The target was a phosphohydrolase from unclassified Deltaproteobacteria.

Target sequence: MEPRMDRGPWTQTYSGKQFFPLDPDVEDIDIEDIAHSLSMICRFNGHCRAFYSVAQHSVLVSQVCEETSLAAARWGLLHDAAEAYVGDVVRPIKAILEDFQMVEEHLANVVARRFFADHSAEVQAAVRLADDQLLATELDQLMSTPPHPWLLTCAPLTIPIDPMSPDVAKALFLARFHELFAG

Starting minibinder: MRRFRFSPEALRALELLRERFGPELVERAIEAIESGDEEKARIAAAAIAYDGRRANNPRSRFSRPTFEFILDL

The predicted pose of the binder on its target:
Amino acid sequence: MEPRMDRGPWTQTYSGKQFFPLDPDVEDIDIEDIAHSLSMICRFNGHCRAFYSVAQHSVLVSQVCEETSLAAARWGLLHDAAEAYVGDVVRPIKAILEDFQMVEEHLANVVARRFFADHSAEVQAAVRLADDQLLATELDQLMSTPPHPWLLTCAPLTIPIDPMSPDVAKALFLARFHELFAG
Amino acid sequence: MRRFRFSPEALRALELLRERFGPELVERAIEAIESGDEEKARIAAAAIAYDGRRANNPRSRFSRPTFEFILDL
């Protein structure tokens, strides 16, 4: 592969686009690529008892956030969209990979700009709370009994989580995106 | 085309959705599912169950069901 001198090495997206992870452009971001990729990525590095996608998780975060604001519902849906391009790295490992964190954060900013999604500190705080509530819910419903108690900041929500196949999760993600951003 | 078999949850959802959005929209959705391919029917039926849970939640607000988008109604 011959990288472009001004943008670096590249990968290919689901829609067939050339994507430059180290120099992303808003024009390169496509909601179909995000929805497809996130629907194919299993949460918890695949250690949950059934396939449970980042796409399904994102729809749920968005739904919890809509009680707060439209901005939080929008960013809740898109808050993990960078994972469509850089993958999902478990928290203990990501915590010591500062360059990866910078790449991921920059890409999240590009996603926010692409869709005009507010991800200000206030919106991010609302999304983080919903994400933590869903983490507790997901651990309770989708993981085997832990060998030690988790140190969680939130109690599980009472919503049932029925894990969905990639095609169902993708369709619901896109439908939610349409609901939030088309009108 | 084969008639599609809805799960018990999806059948309950259809009743809630008829009340919420009217019987005409729901009957169009059923017709589209029964006349379409099997994969799209399964996705739409999952969306119907999902919409039923939203309709049943007093904190959830939505003006358009997800199945409407998926079926292009």

All structures and binding effects here were computed from models of the interface, not measured.

## Mutant 1: Y50N, R59I, L71I

In the starting binder, Y50 lay against target V59 and L172, R59 formed a salt bridge with target E67, and L71 had no consistent partner. The trio was a large predicted loss for binding. The model could not place the mutant reliably, perhaps because a ring and a charge pair disappeared together.

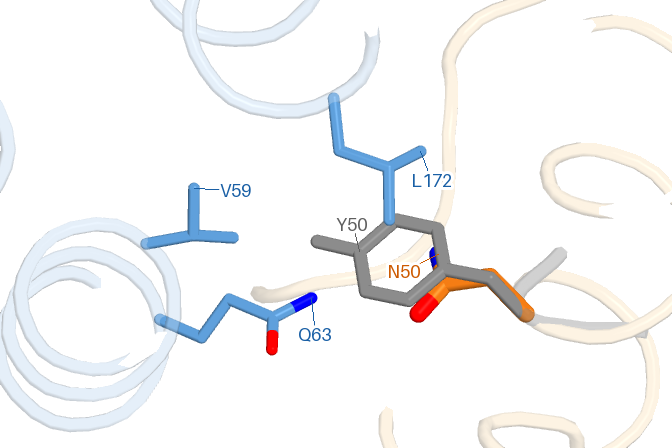
Y50N overlaid on the earlier pose near target V59, Q63 and L172, with the old side chain gray, the new one orange and target residues blue. The close-ups each come from a single predicted structure, whose polar contacts are dashed; the text goes by what most predictions agree on, which may be fewer bonds.

## Mutant 2: S60L

Binder loop residue S60 only grazed target E66. The S60L variant was predicted to lose affinity. Its position on the target became uncertain, which such a marginal contact does not explain.

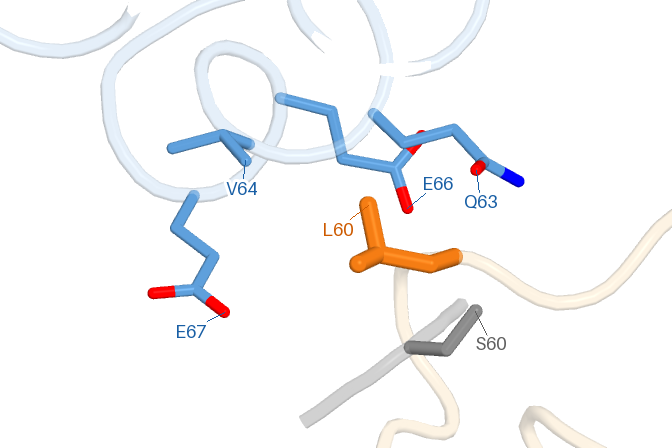
S60L overlaid on the earlier pose near target Q63, V64, E66 and E67.

## Mutant 3: A44L, R54H, R59N

Binder A44 had no regular contact. R54 paired with target E179, though close to the like-charged R176, and R59 paired with target E67. For this variant, predicted affinity fell sharply. No dependable pose emerged, plausibly because both salt bridges were removed at once.

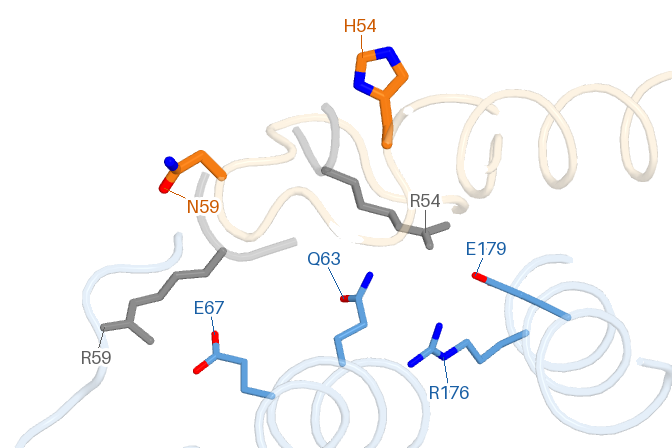
R54H and R59N overlaid on the earlier pose near target Q63, E67, R176 and E179.

## Mutant 4: Y50L, R54N, F69W

Besides binder Y50 (on target V59 and L172) and R54 (paired with target E179), this changed F69 in helix 4, which rested on target A175 and H178. The modelled consequence was weakened binding. Docking was uncertain, and either the lost charge or the reshaped hydrophobic side chains could have been responsible.

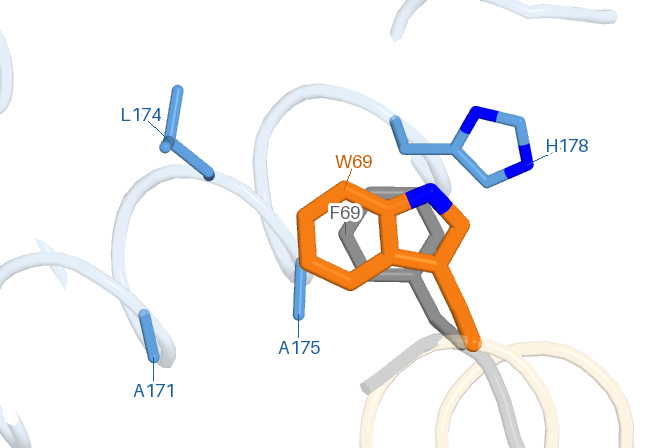
F69W beside target A171, L174, A175 and H178.

## Mutant 5: R59I, S60L, F69Y

Binder R59 bridged to target E67, S60 brushed target E66, and F69 covered target A175 and H178. The combination was a predicted gain for binding and became the incumbent.

I59 leaned on target E67, L60 met target Q63 and I159 with a backbone hydrogen bond to Q63, and Y69 added target L174. The pose shifted: binder Y50 left target V59 for D162, M164 and a hydrogen bond to the I161 backbone, while binder R54 left target E179 and R176. Broader packing probably outweighed the lost salt bridges. Since S60L alone had fared worse, leucine's value apparently depended on its neighbours.

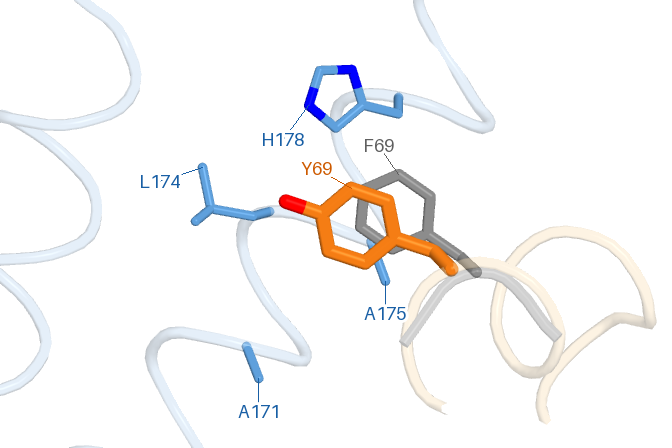
F69Y beside target A171, L174, A175 and H178.

## Mutant 6: R42H, A47E, Y69M

Binder R42 paired with target D167, A47 just reached target L172, and Y69 spanned target L174, A175 and H178. This variant was expected to lose much of its affinity. It had no reliable pose. A carboxylate beside leucine was a likely liability, as were the missing charge pair and ring.

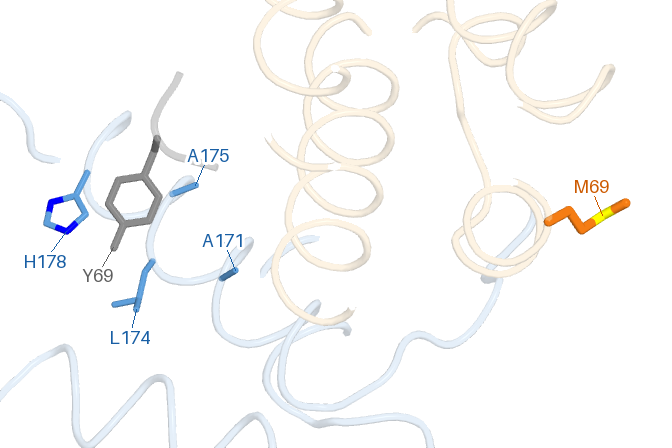
Y69M overlaid on the earlier pose near target A171, L174, A175 and H178.

## Mutant 7: A47V, Y50N, P65A

Binder A47 skimmed target L172, Y50 engaged target I161, D162 and M164, and P65 had no steady partner. Predicted affinity rose, making this the incumbent.

V47 packed properly against target L172, N50 kept only target M164, and A65 grazed target E179. Binder R54 lost contacts with target I161 and D162, and binder I70 with target A175. Valine may have filled a hydrophobic gap, and alanine may have suited helix 4, but no mutation was tested alone.

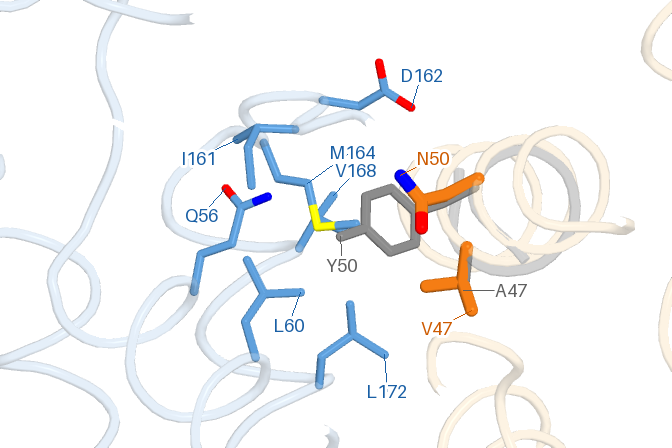
Y50N and A47V among target residues including I161, D162, M164 and L172.

## Mutant 8: I43L, T66W, I70Y

Binder I43 sat on target D167 and A171, T66 touched target A175 and hydrogen-bonded to E179, and I70 met target A171 and L172. The computed consequence was greatly weakened binding. No convincing complex formed. Target alanines let a partner helix approach closely, so two big rings probably lacked room.

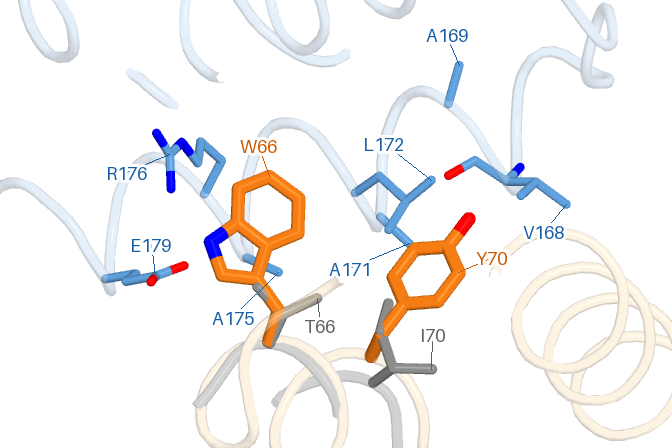
T66W and I70Y overlaid on the earlier pose near target A171, L172, A175 and E179.

## Mutant 9: I43L, R53K, S63L

Binder I43 contacted target D167 and A171, R53 formed a salt bridge with target D162, and S63 hydrogen-bonded to target E179. The set was a large predicted loss for binding. Its placement was unresolved. Leucine cannot replace serine's hydroxyl, and altered branching at 43 may also have mattered.

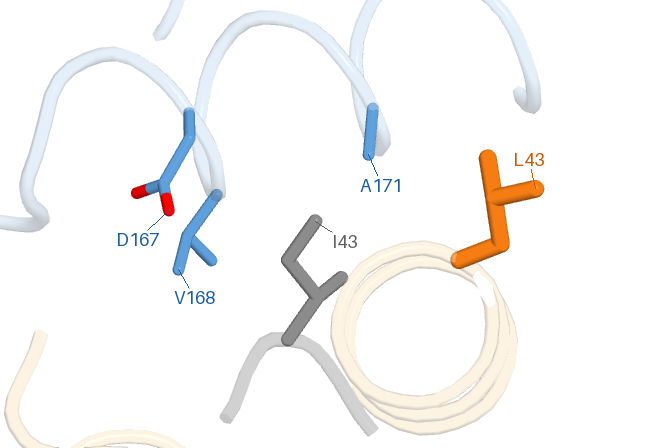
I43L overlaid on the earlier pose near target D167, V168 and A171.

## Mutant 10: R54K, S63K, Y69A

Binder R54 now only brushed target P160, S63 bonded to target E179, and Y69 covered target L174, A175 and H178. The variant was predicted to lose affinity heavily. The model settled on no pose, and stripping away the ring's packing surface was one likely cause.

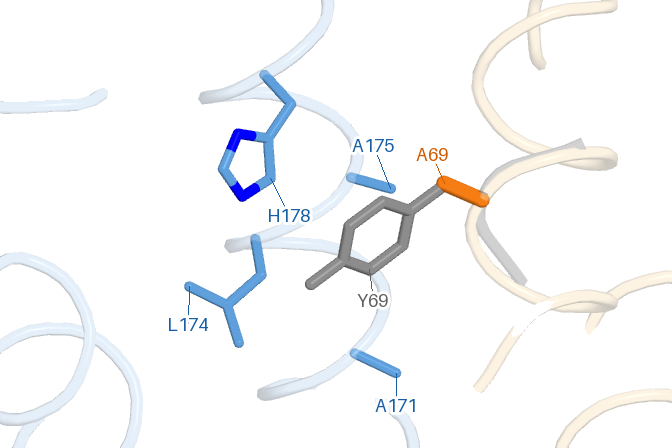
Y69A overlaid on the earlier pose near target A171, L174, A175 and H178.

## Mutant 11: I43R, R53W, N57F

Binder I43 rested on target D167 and A171, R53 paired with target D162, and N57 touched target I159 while hydrogen-bonding to the T158 backbone. Modelled affinity fell steeply. The binding mode was unclear, possibly because aromatics displaced two polar links to the target loop.

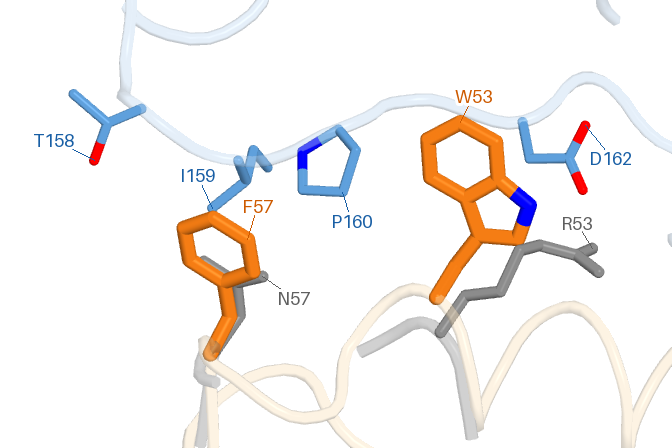
N57F and R53W beside target T158, I159, P160 and D162.

## Mutant 12: R53K, N57I, Y69V

Again binder R53 (paired with target D162) and N57 (on target T158 and I159) changed, now with Y69 (on target L174, A175 and H178). The predicted consequence was much weaker binding.

K53 kept the salt bridge. I57 packed on target I159 and P160 without the hydrogen bond, and V69 no longer reached target L174. That made the latter two mutations the stronger suspects.

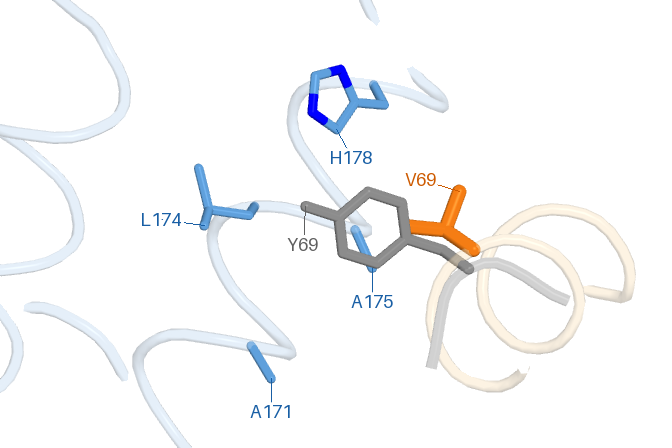
Y69V beside target A171, L174, A175 and H178.

## Mutant 13: I43T, R53I, Y69P

Binder I43 lay on target D167 and A171, R53 bridged to target D162, and Y69 covered target L174, A175 and H178. These mutations were a major computed loss for binding. No trustworthy pose remained. Proline probably disrupted helix 4, compounding the removal of a charge pair.

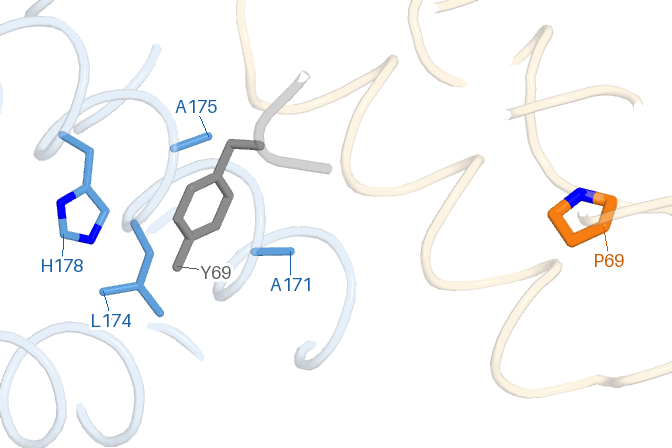
Y69P overlaid on the earlier pose near target A171, L174, A175 and H178.

## Mutant 14: R54H

Binder R54, in helix 3, made only glancing contact with target P160. The R54H variant was predicted to gain substantial affinity and became the incumbent.

H54 packed on target P160 and hydrogen-bonded to D162. Binder L60 gained target P160 and binder I70 regained target A175, although the hydrogen bonds from binder N57 and L60 disappeared, as did binder I59's contact with target E67. A compact polar ring seemed to suit this proline and aspartate pair. Mutant 3 had also carried R54H, but with other mutations and before the pose shifted.

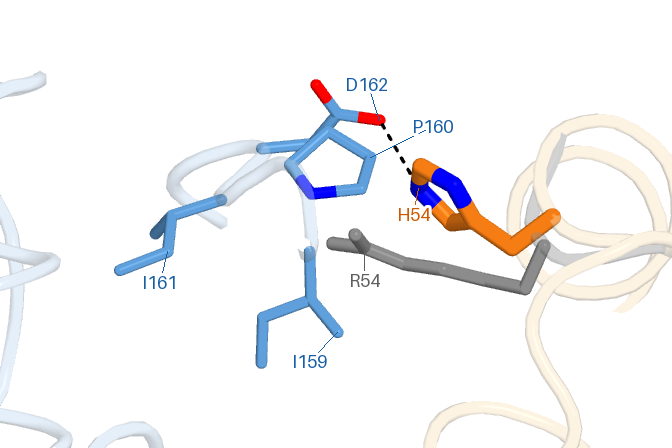
R54H beside target I159, P160, I161 and D162.

## Mutant 15: A13G, L17A, R42A

Binder A13 and L17, in helix 1, had no stable target contacts, while R42 paired with target D167. Predicted affinity dropped a long way.

A42 merely grazed target V168, and binder I59 lost target V64. The missing salt bridge was the obvious suspect, though glycine and a truncated leucine could also have loosened the binder's fold.

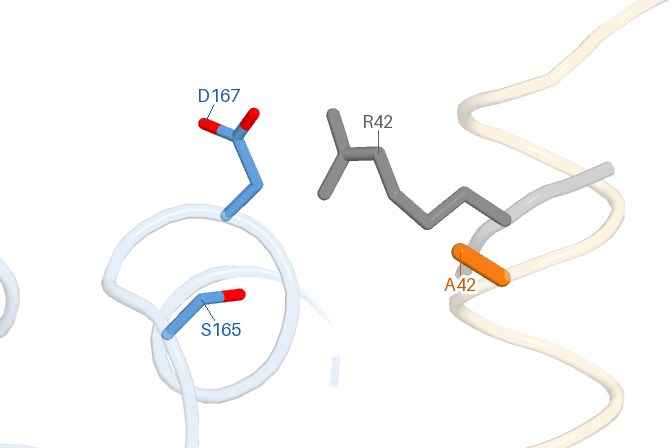
R42A beside target S165 and D167.

## Mutant 16: R42Y, I43Y, I59T

Binder R42 bridged to target D167, I43 sat on target D167, V168 and A171, and I59 on target Q63 and V64. The expected consequence was severely weakened binding. The mutant could not be docked with confidence. Adjacent tyrosines may have crowded the target helix while sacrificing the charge pair.

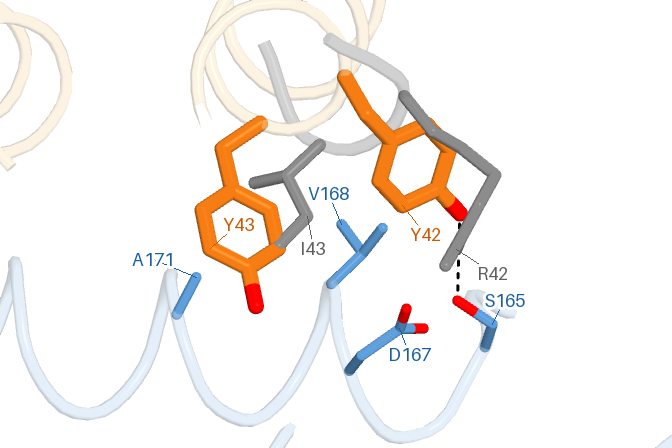
I43Y and R42Y beside target S165, D167, V168 and A171.

## Mutant 17: F62L, A65F, L73M

Binder F62 rested on target L172, A65 on target E179, and L73 just reached target A171. The trio was predicted to be roughly binding-neutral, so the incumbent stayed.

F65 added target H178 and M73 packed on target A171, but L62 only skimmed target Q63 and L172. Binder T66 lost its hydrogen bond to target E179, and binder I43 and I70 lost some packing. Gains and losses apparently cancelled.

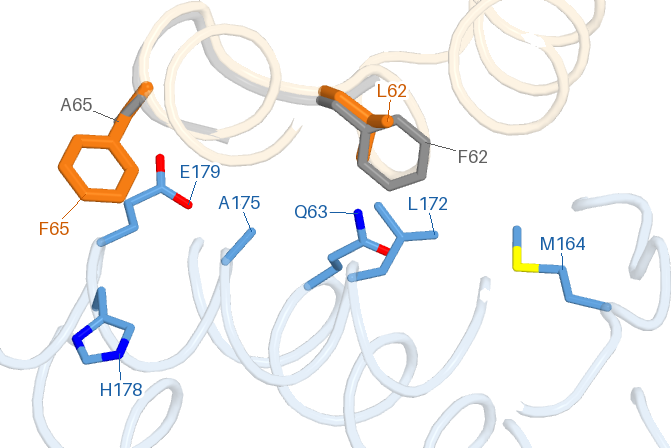
A65F and F62L among target residues including Q63, L172, H178 and E179.

## Mutant 18: H54L, I59H, S63A

Binder H54 engaged target P160 and D162, I59 lay on target Q63 and V64, and S63 hydrogen-bonded to target E179. The variant was predicted to lose considerable affinity. Its pose was undetermined, perhaps because neither leucine nor alanine could keep the side-chain hydrogen bonds.

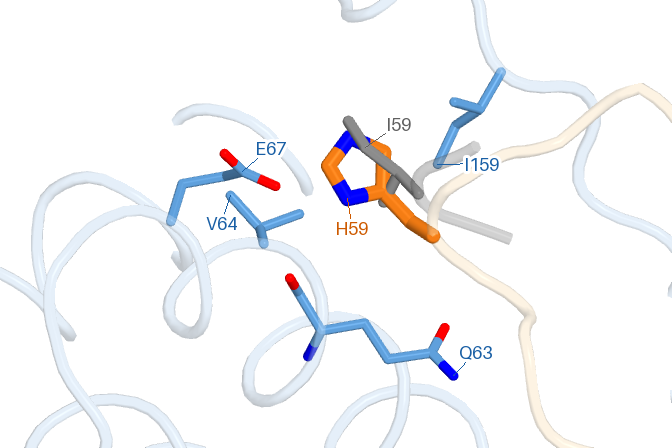
I59H overlaid on the earlier pose near target Q63, V64, E67 and I159.

## What this target wants

The best design was mutant 14, carrying A47V, Y50N, R54H, R59I, S60L, P65A and F69Y. It had a confidently modelled interface and far stronger predicted binding than the start.

Final sequence: MRRFRFSPEALRALELLRERFGPELVERAIEAIESGDEEKARIAAAVIANDGRHANNPILRFSRATFEYILDL

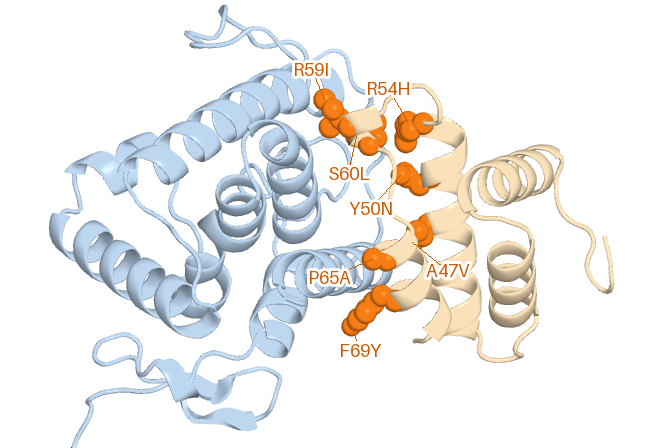
The final complex, with the target pale blue, the binder pale orange and the changed side chains as orange spheres.

The predictions favored compact hydrophobics (binder I43, A46, V47 and I70) along target V168, A171, L172 and A175, with binder F62 on L172 and Y69 across L174, A175 and H178. Binder I59 and L60 covered target Q63, V64, I159 and P160.

Around that packing, they favored polar partners for the target's acids: binder R42 for D167, R53 and H54 for D162, and the hydroxyls of S63 and T66 for E179. Histidine at 54 was the only improvement isolated by a single mutation.

They disfavored mutants that put bulky rings at binder 43, 66 or 70, an acid at 47, or a nonaromatic residue at 69, and those that removed the polar partners. Those mutations all came in groups, so each individual warning remains an inference.